# Side-chain replacements in an antibody Fv against a CdiI immunity protein

The starting design was an antibody Fv modelled against a CdiI immunity protein domain-containing protein from Alteromonadales.

Target sequence: MNRVEALEQIITFGGFREEAFGELVNFAFDCEVELFEVNNDILEVVLKKYLSNFISSDELEEWANFIECRDDVNYAKVEGFIYALANPELMGKITDNKIYKMLEVLSAS

Starting design: VH: QVQLVQSGAEVKKPGASVKVSCKAFGYDFELQSIHWVRQAPGQGLEWVGWIIPLYGYTNYAQKFQGRVTMTRDTSISTAYMELSRLRSDDTAVYYCARMGKDNKGIEIWGQGTMVTVSS VL: DIQMTQSPSSVSASVGDRVTIACRASESVSSYRNWYQQRPGKAPQLLIYATSNLYSGVPSRFSGSGSGTDFTLTINSLQPEDFATYYCQQLYSDTMTFGGGTKLEIK

Predicted starting complex, target first:
């Protein structure tokens, strides 16, 4: 599994997500190039995985924190959503109602 | 008391369709996903898909893509699973079910609906 | 897709015995490995979630363990009410896969 494949598995909550974390430690932390983009379609898929109970509130927060901490990930198009999910103490707890509201905003854009 | 109550047994011929209902009690139906799982006689469990009732989002197992449709009527807290172009190997008990958020296990099961497909 | 191999397919045991049921996933994909008990004519019931956690109301004679692709359900001191079929489950992305089941019969 290469670096881009590992980022994809982690960010999309792919079936090899745990393996991808293990592989990612084999690559240099610093990267001058953004290797993966988080767009509206990816965010929508992840939010639906939360609503279907395949990922927990803690996992969704950790996912957002992971994205914010990576220099090789571009999340500019969804930055506000990532910030809200990464900071539930500031932006409110992650709940089904909150995620439904995010999906409504995504569909309007 | 949280409960899922399903429609009665069905007997169908090959090529027909079946629509199984699942009525929810004791919780906010719109906010919780419903999963469908089937079990052929003497066989194991097989996941069919899920529906998120509020907006009707669905996801289907690849095996059932193109043959299964999941819908809901939020006014009566009822989910539906329709399976088309039935084959004899679709004979199974069909369960609707609800997963727990944190444990990711299926905590609540309907009583099951036997669907028999025979010529 | 993830394939789940569950063994044995059936086991005969006596009350008081220790029984171990094994499950192997084709890929090591998560710690969310669940076990269900299904009595004849009933829907399955959750026993173990996330490999080793007992679900509410499940007797302490049940335990789960495992890592990687291999995980097990153990029943210590088998009781008459434990006569049932047991299924493992693995979550995978936005799908789930069940093992083929193990029928536990009393001698």
């Amino acid at each position: 599994m290469n670096r881009v494949e590992a980022l994809e598995q982690i960010i999309t909550f792919g079936g090899f997500r745990e393996e991808a974390f293990g592989e990612l430690v084999n690559f240099a932390f610093d990267c001058e190039v953004e290797l993966f983009e988080v767009n509206n379609d990816i965010l929508e898929v992840v939010l639906k995985k939360y609503l279907s109970n395949f990922i927990s509130s803690d996992e969704l927060e950790e996912w957002a924190n992971f994205i914010e901490c990576r220099d090789d990930v571009n999340y500019a198009k969804v930055e506000g959503f990532i910030y809200a999910l990464a900071n539930p103490e500031l932006m409110g707890k992650i709940t089904d109602n909150k995620i439904y509201k995010m999906l409504e905003v995504l569909s309007a854009s | 008391q949280v409960q899922l109550v399903q429609s009665g047994a069905e007997v169908k011929k090959p090529g027909a369709s079946v629509k199984v209902s699942c009525k929810a009690f004791g919780y906010d139906f719109e906010l919780q996903s419903i999963h469908w799982v089937r079990q052929a006689p003497g066989q194991g469990l097989e996941w069919v898909g899920w529906i998120i009732p509020l907006y009707g989002y669905t996801n289907y197992a690849q095996k059932f893509q193109g043959r299964v449709t999941m819908t809901r009527d939020t006014s009566i807290s009822t989910a539906y699973m329709e399976l088309s172009r039935l084959r004899s190997d679709d004979t199974a008990v069909y369960y609707c079910a609800r997963m727990g958020k944190d444990n990711k296990g299926i905590e609540i099961w309907g009583q099951g609906t036997m669907v028999t497909v025979s010529s | 897709d993830i394939q789940m191999t569950q063994s044995p397919s059936s086991v005969s045991a006596s009350v008081g015995d220790r029984v171990t049921i094994a499950c192997r996933a084709s890929e090591s994909v998560s710690s969310y490995r669940n076990w269900y008990q299904q009595r004849p004519g009933k829907a399955p019931q959750l026993l173990i979630y996330a490999t080793s956690n007992l679900y509410s109301g499940v007797p302490s004679r049940f335990s789960g363990s495992g890592s990687g692709t291999d995980f097990t359900l153990t029943i210590n001191s088998l009781q008459p009410e434990d006569f049932a079929t047991y299924y493992c489950q693995q979550l995978y992305s936005d799908t789930m896969t069940f093992g083929g089941g193990t029928k536990l019969e009393i001698k």

With each chain numbered sequentially, the Fv sat over target S52, N53 and F54, with heavy-chain H35 and W50 and light-chain L91 gathered around the phenylalanine. The heavy chain also reached target D96 and Y100, and the light chain G15, F16 and K49. All structures and binding effects described here were computed rather than measured. Each trial modified the parent sequence, the best design up to that point.

## Trial 1

Heavy-chain M99Q and light-chain V29N put amides in place of hydrophobic residues touching target N53 and G15/F16, respectively. The computed result was far weaker binding. No reliable complex emerged, so contacts could not explain the loss.

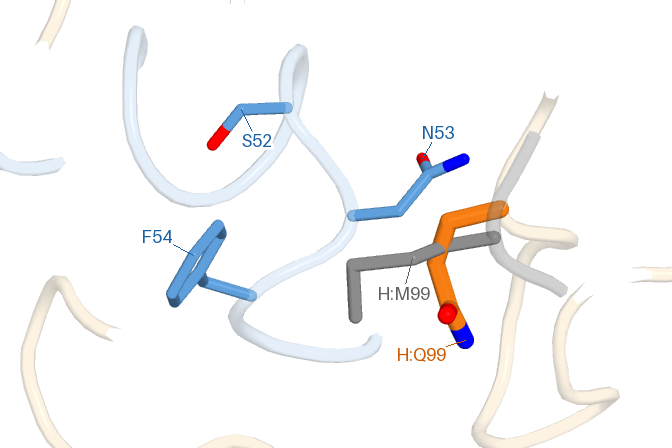
Heavy-chain M99Q near target S52, N53 and F54, with the old side chain gray, the new orange and the target blue. Throughout, dashed lines are the polar contacts of just the one model drawn; some don't hold up in repeat predictions, and the text doesn't count them.

## Trial 2

Heavy-chain Y57D and K101R accompanied light-chain Y92I. Y57 had touched target K48 and L103, K101 had bonded to target Y50, N53 and D96, and Y92 had met target G15. These replacements made a stronger predicted binder, which became the parent sequence.

D57 formed a salt bridge with target K48. R101 kept the D96 bridge and added hydrogen bonds to the target's Y50 side chain and I55 backbone, while I92 only grazed G15. Charge pairing and arginine's broader hydrogen bonding plausibly helped, although neither was isolated.

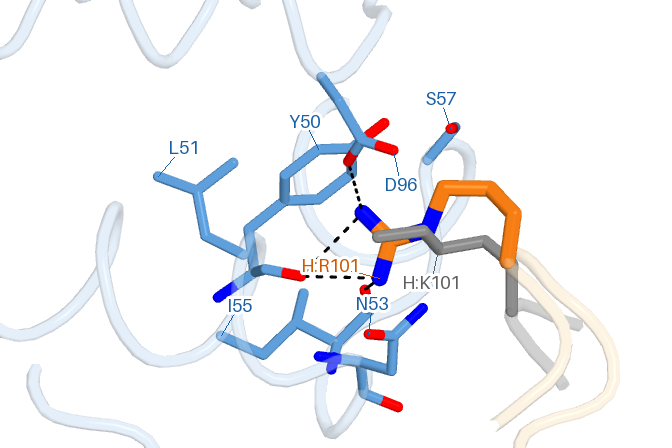
Heavy-chain K101R near target Y50, I55 and D96.

## Trial 3

Heavy-chain Y55N and M99I and light-chain V29L altered residues contacting target L103/E104, N53 and F16, respectively. With them, the Fv was predicted to grip less well. I99 added contact with target F54, but N55 and L29 scarcely reached the target, and heavy-chain L31 lost N97 and Y100. Peripheral losses may have outweighed the central gain.

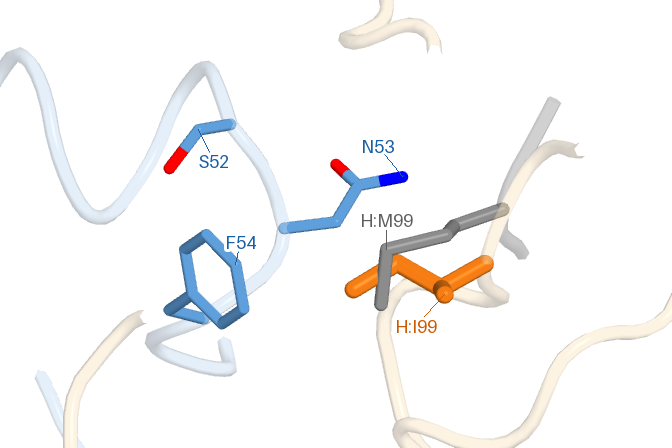
Heavy-chain M99I near target S52, N53 and F54.

## Trial 4

Heavy-chain S33A replaced a serine hydrogen-bonded to target S52 and N53, and heavy-chain L54R a leucine lying against target Y100. In silico the pair looked like an upgrade, and both were carried forward. A33 still touched S52, while R54 kept Y100 and formed a salt bridge with target E104. That bridge and further heavy-chain contacts with Y100 may have offset the lost hydrogen bonds.

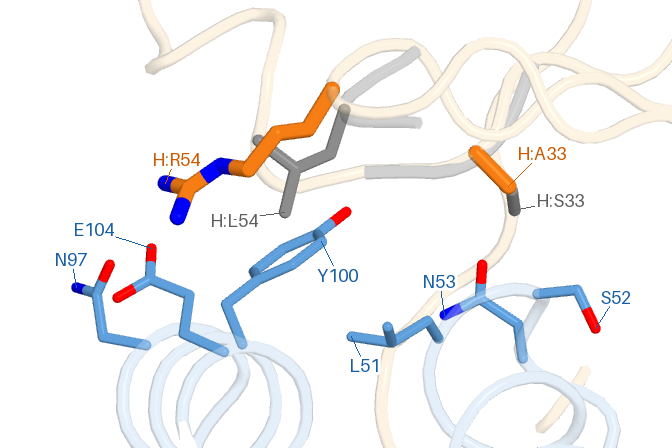
Heavy-chain S33A and L54R near target S52, Y100 and E104.

## Trial 5

Heavy-chain H35N, R54Y and M99Y changed residues engaging target S52/F54, Y100/E104 and N53, respectively. The calculation gave much weaker binding. Disruption around target F54 was conceivable, but the complex was too uncertain to show a cause.

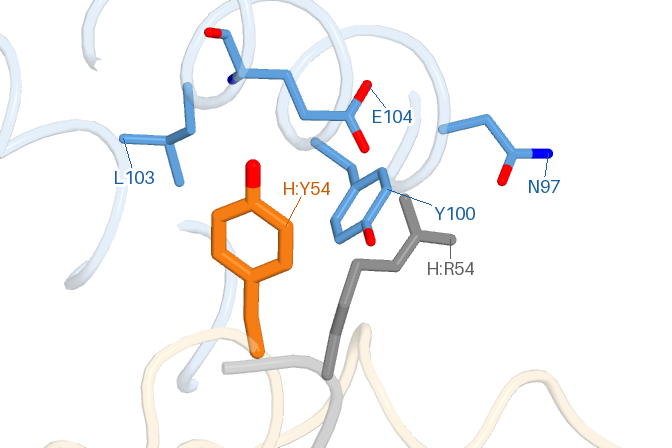
Heavy-chain R54Y near target Y100 and E104.

## Trial 6

Heavy-chain I52V shortened a residue touching target K48 and Y100, while heavy-chain K104M removed a lysine bonded to target E59 and the F54 backbone. The Fv ended up a far weaker predicted binder. V52 touched target S52 instead, and M104 lay along target N53 to S56 without either polar bond. Losing the charge probably mattered, though the valine may have contributed.

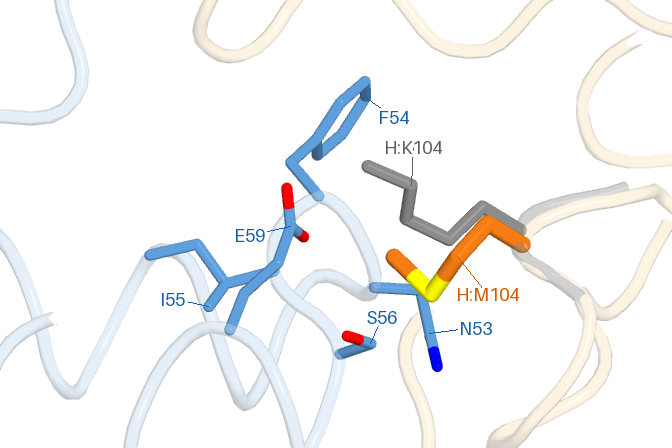
Heavy-chain K104M near target F54 and E59.

## Trial 7

Heavy-chain M99L joined light-chain S93F and D94E. M99 had touched target N53, S93 had hydrogen-bonded to target K49 and the F13 backbone, and D94 had rested against K49. The modelled grip was much worse. L99 kept N53 and E94 gained a salt bridge with K49, but F93 found no stable partner, suggesting that the small hydroxyl side chain was hard to replace.

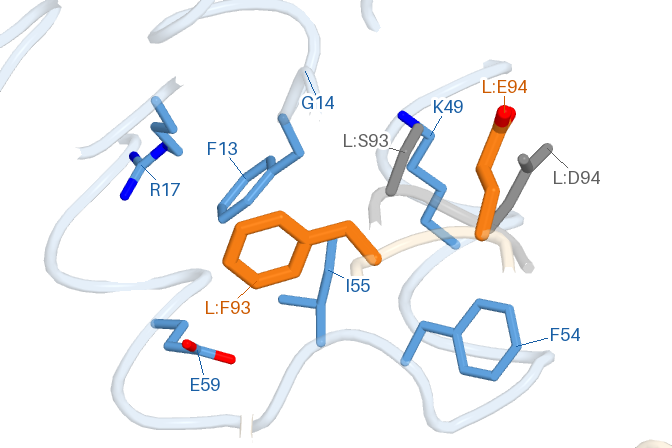
Light-chain S93F and D94E near target F13, K49 and F54.

## Trial 8

Heavy-chain L31I and K104R altered residues contacting target D96/N97/Y100 and F54/I55/E59, respectively. Computationally, this appeared to be a downgrade. I31 retained only D96, whereas R104 preserved both of lysine's polar bonds. Either reduced packing or arginine's bulk could have been responsible.

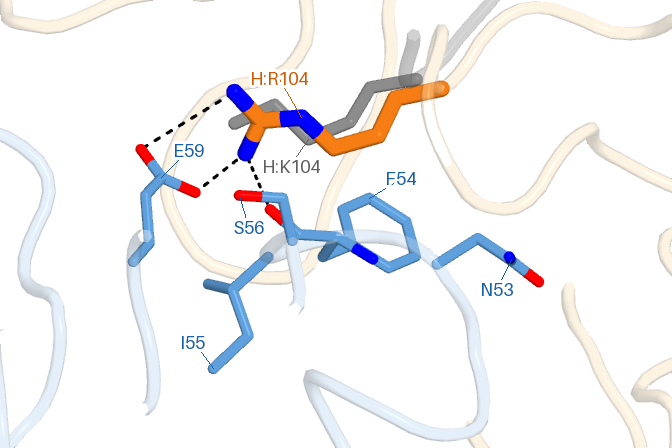
Heavy-chain K104R near target F54, S56 and E59.

## Trial 9

Light-chain S93L and D94Y replaced the serine bonded to target F13 and K49 and the aspartate beside K49. Far weaker binding was computed. L93 met target G14 and G15, and Y94 took over the F13 backbone bond, but the K49 hydrogen bond vanished. Light-chain V29 and S30 also lost contacts, suggesting that the added bulk displaced their loop.

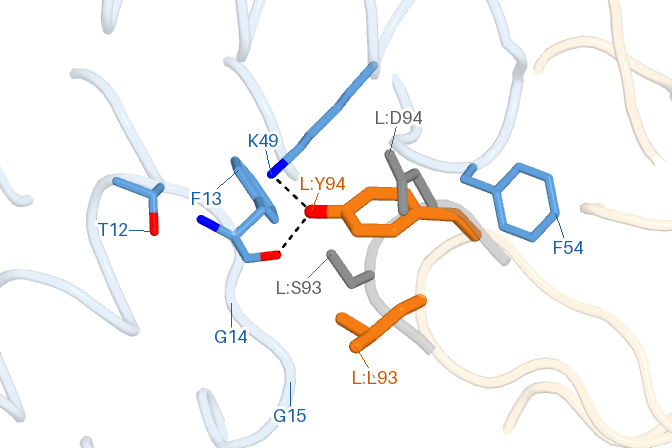
Light-chain S93L and D94Y near target F13, G15 and K49.

## Trial 10

Heavy-chain L31I returned alongside heavy-chain Y55L. L31 had touched target D96, N97 and Y100, and Y55 had touched target Y100 and L103. The pair yielded a stronger predicted binder and entered the parent sequence.

I31 met D96 and hydrogen-bonded through its backbone to Y100, against which L55 also rested. Because L31I had also appeared in a weaker variant, leucine's fit against the target ring was a plausible contributor, but it was never tested alone.

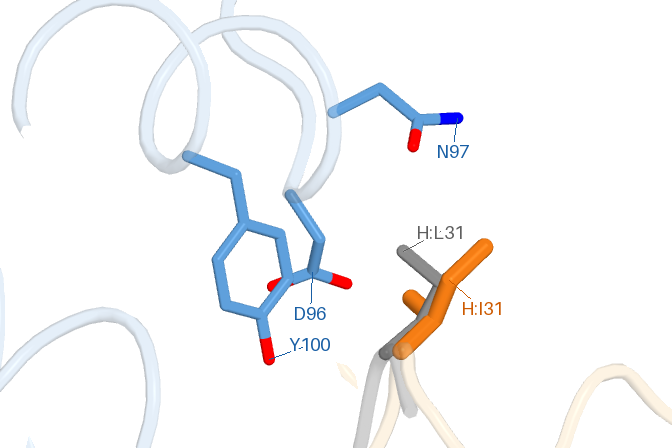
Heavy-chain L31I near target D96, N97 and Y100.

## Trial 11

Heavy-chain R54K, M99L and R101K conservatively changed residues contacting target Y100, N53 and Y50/I55/D96, respectively. This Fv was expected to hold the target less firmly. K54 and L99 kept their partners, but K101 lacked arginine's hydrogen bonds to the I55 backbone and Y50 side chain, and heavy-chain D102 lost target S56 and S57. Arginine may therefore have helped position the loop.

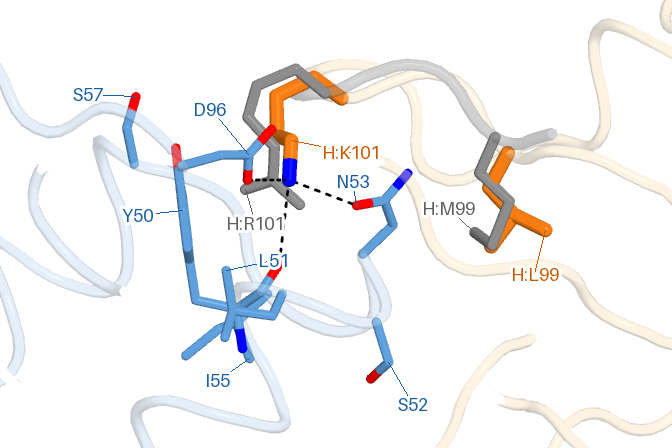
Heavy-chain R101K and M99L near target Y50, N53 and D96.

## Trial 12

Heavy-chain D28T and K104R accompanied light-chain S93D. D28 had lacked a lasting contact, K104 had bonded to target F54 and E59, and S93 to target F13 and K49. In silico, the combination looked like a step down. T28 remained unengaged, R104 kept its bonds, and D93 traded serine's hydrogen bonds for a K49 salt bridge. Heavy-chain E30 lost its bond to target Y100, but no single cause stood out.

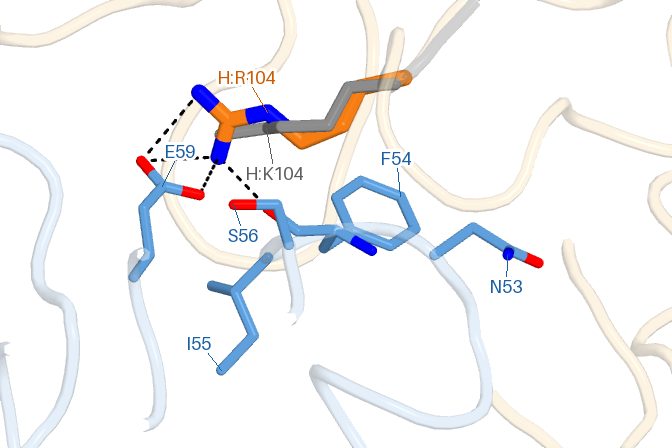
Heavy-chain K104R near target F54, I55 and E59.

## Trial 13

Heavy-chain R54I removed a charged residue lying against target Y100, and light-chain D94R reversed a charge just brushing target K49 and F54. Computed binding was far weaker. The Fv could not be placed reliably, so repulsion between R94 and K49 remained conjecture.

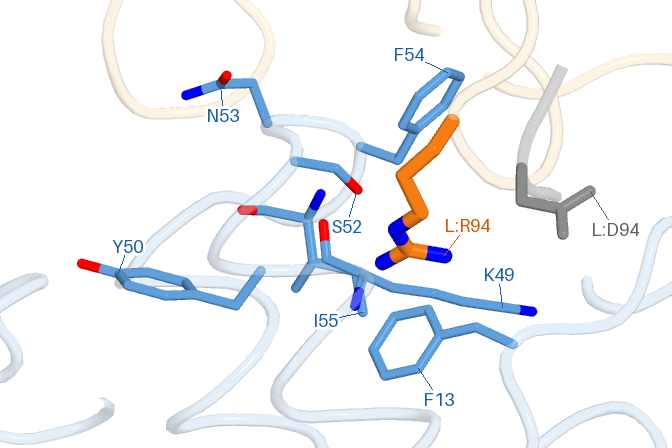
Light-chain D94R, laid onto the earlier design's pose, near target K49 and F54.

## Trial 14

Heavy-chain Q32K and light-chain S31Q replaced residues hydrogen-bonded to target D96 and E18, respectively. The variant was predicted to bind much like the parent sequence, which was retained. K32 formed a salt bridge with D96, while Q31 only skimmed E18, so gain and loss may have cancelled.

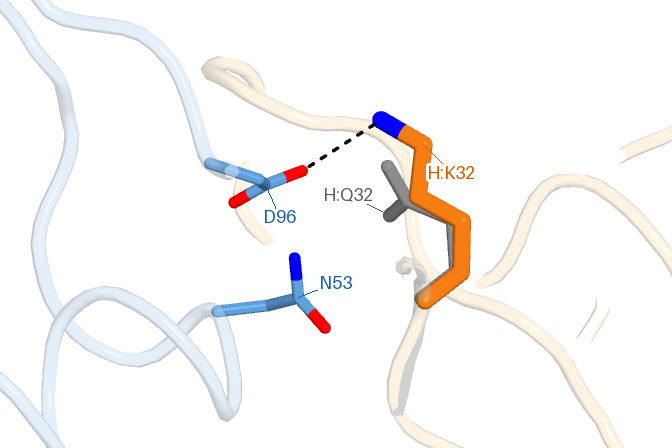
Heavy-chain Q32K near target N53 and D96.

## Trial 15

The heavy-chain reversion I31L joined light-chain S93D and T95Y, at positions contacting target D96/Y100, F13/K49 and, marginally, F54. The modelled grip was about the same, and the parent sequence stood. L31 added packing against Y100, D93 paired with K49, and Y95 stayed marginal. This tolerance of S93D cast suspicion on heavy-chain K104R in trial 12.

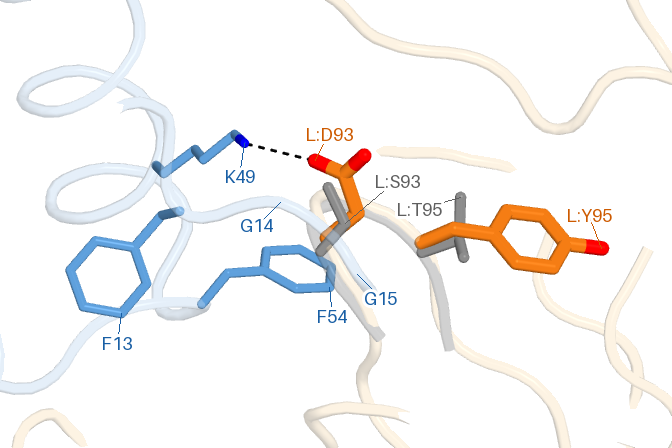
Light-chain S93D and T95Y near target F13, K49 and F54.

## Trial 16

Heavy-chain A33F enlarged a residue against target S52, and light-chain D94G removed a side chain loosely adjoining target K49 and F54. The prediction indicated a large downgrade. Crowding at S52 or a more flexible light-chain loop was possible, but no dependable structure distinguished them.

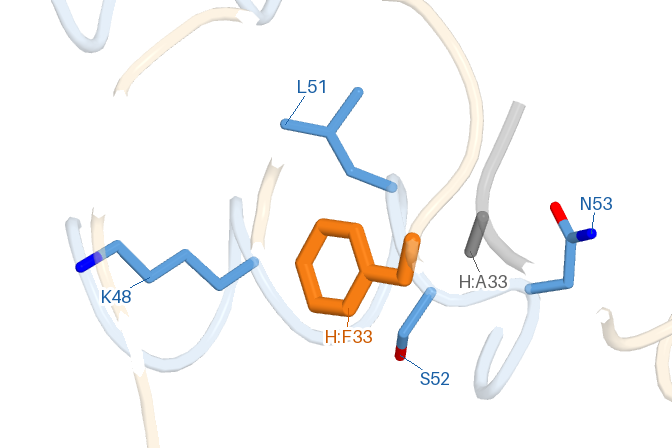
Heavy-chain A33F near target L51, S52 and N53.

## The final design and the target's preferences

The best design came from trial 10 and was predicted to bind far better than the start. It carried heavy-chain L31I, S33A, L54R, Y55L, Y57D and K101R, with the light chain unchanged.

Final design: VH: QVQLVQSGAEVKKPGASVKVSCKAFGYDFEIQAIHWVRQAPGQGLEWVGWIIPRLGDTNYAQKFQGRVTMTRDTSISTAYMELSRLRSDDTAVYYCARMGRDNKGIEIWGQGTMVTVSS VL: DIQMTQSPSSVSASVGDRVTIACRASESVSSYRNWYQQRPGKAPQLLIYATSNLYSGVPSRFSGSGSGTDFTLTINSLQPEDFATYYCQQLISDTMTFGGGTKLEIK

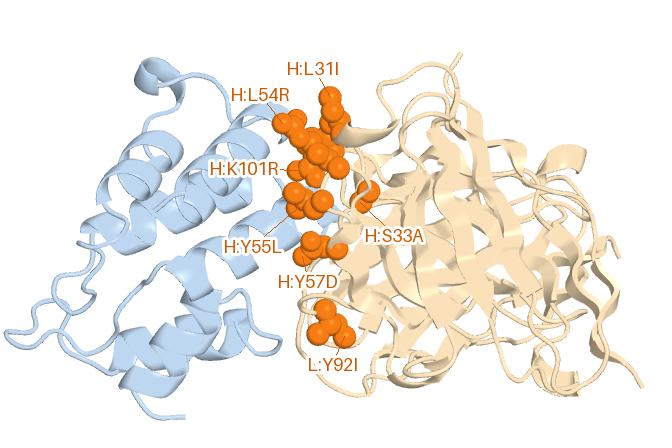
The final complex, with the target pale blue, the binder pale orange and side chains differing from the start as orange spheres.

The predictions favored a core of heavy-chain H35 and W50 and light-chain L91 around target F54, flanked by complementary heavy-chain charges: aspartate at 57 for target K48, arginine at 101 for D96, and lysine at 104 for E59. Heavy-chain I52, R54 and L55 supplied aliphatic surface for target Y100, while the bridge from R54 to target E104 did not persist. A small residue suited heavy-chain position 33, and a small polar one suited light-chain position 93 beside target K49.

The predictions disfavored variants that replaced heavy-chain M99 or K104, put bulky hydrophobic residues at heavy-chain 33 or light-chain 93, or altered light-chain D94. Every trial combined replacements, however, so these preferences remained inferences about individual positions.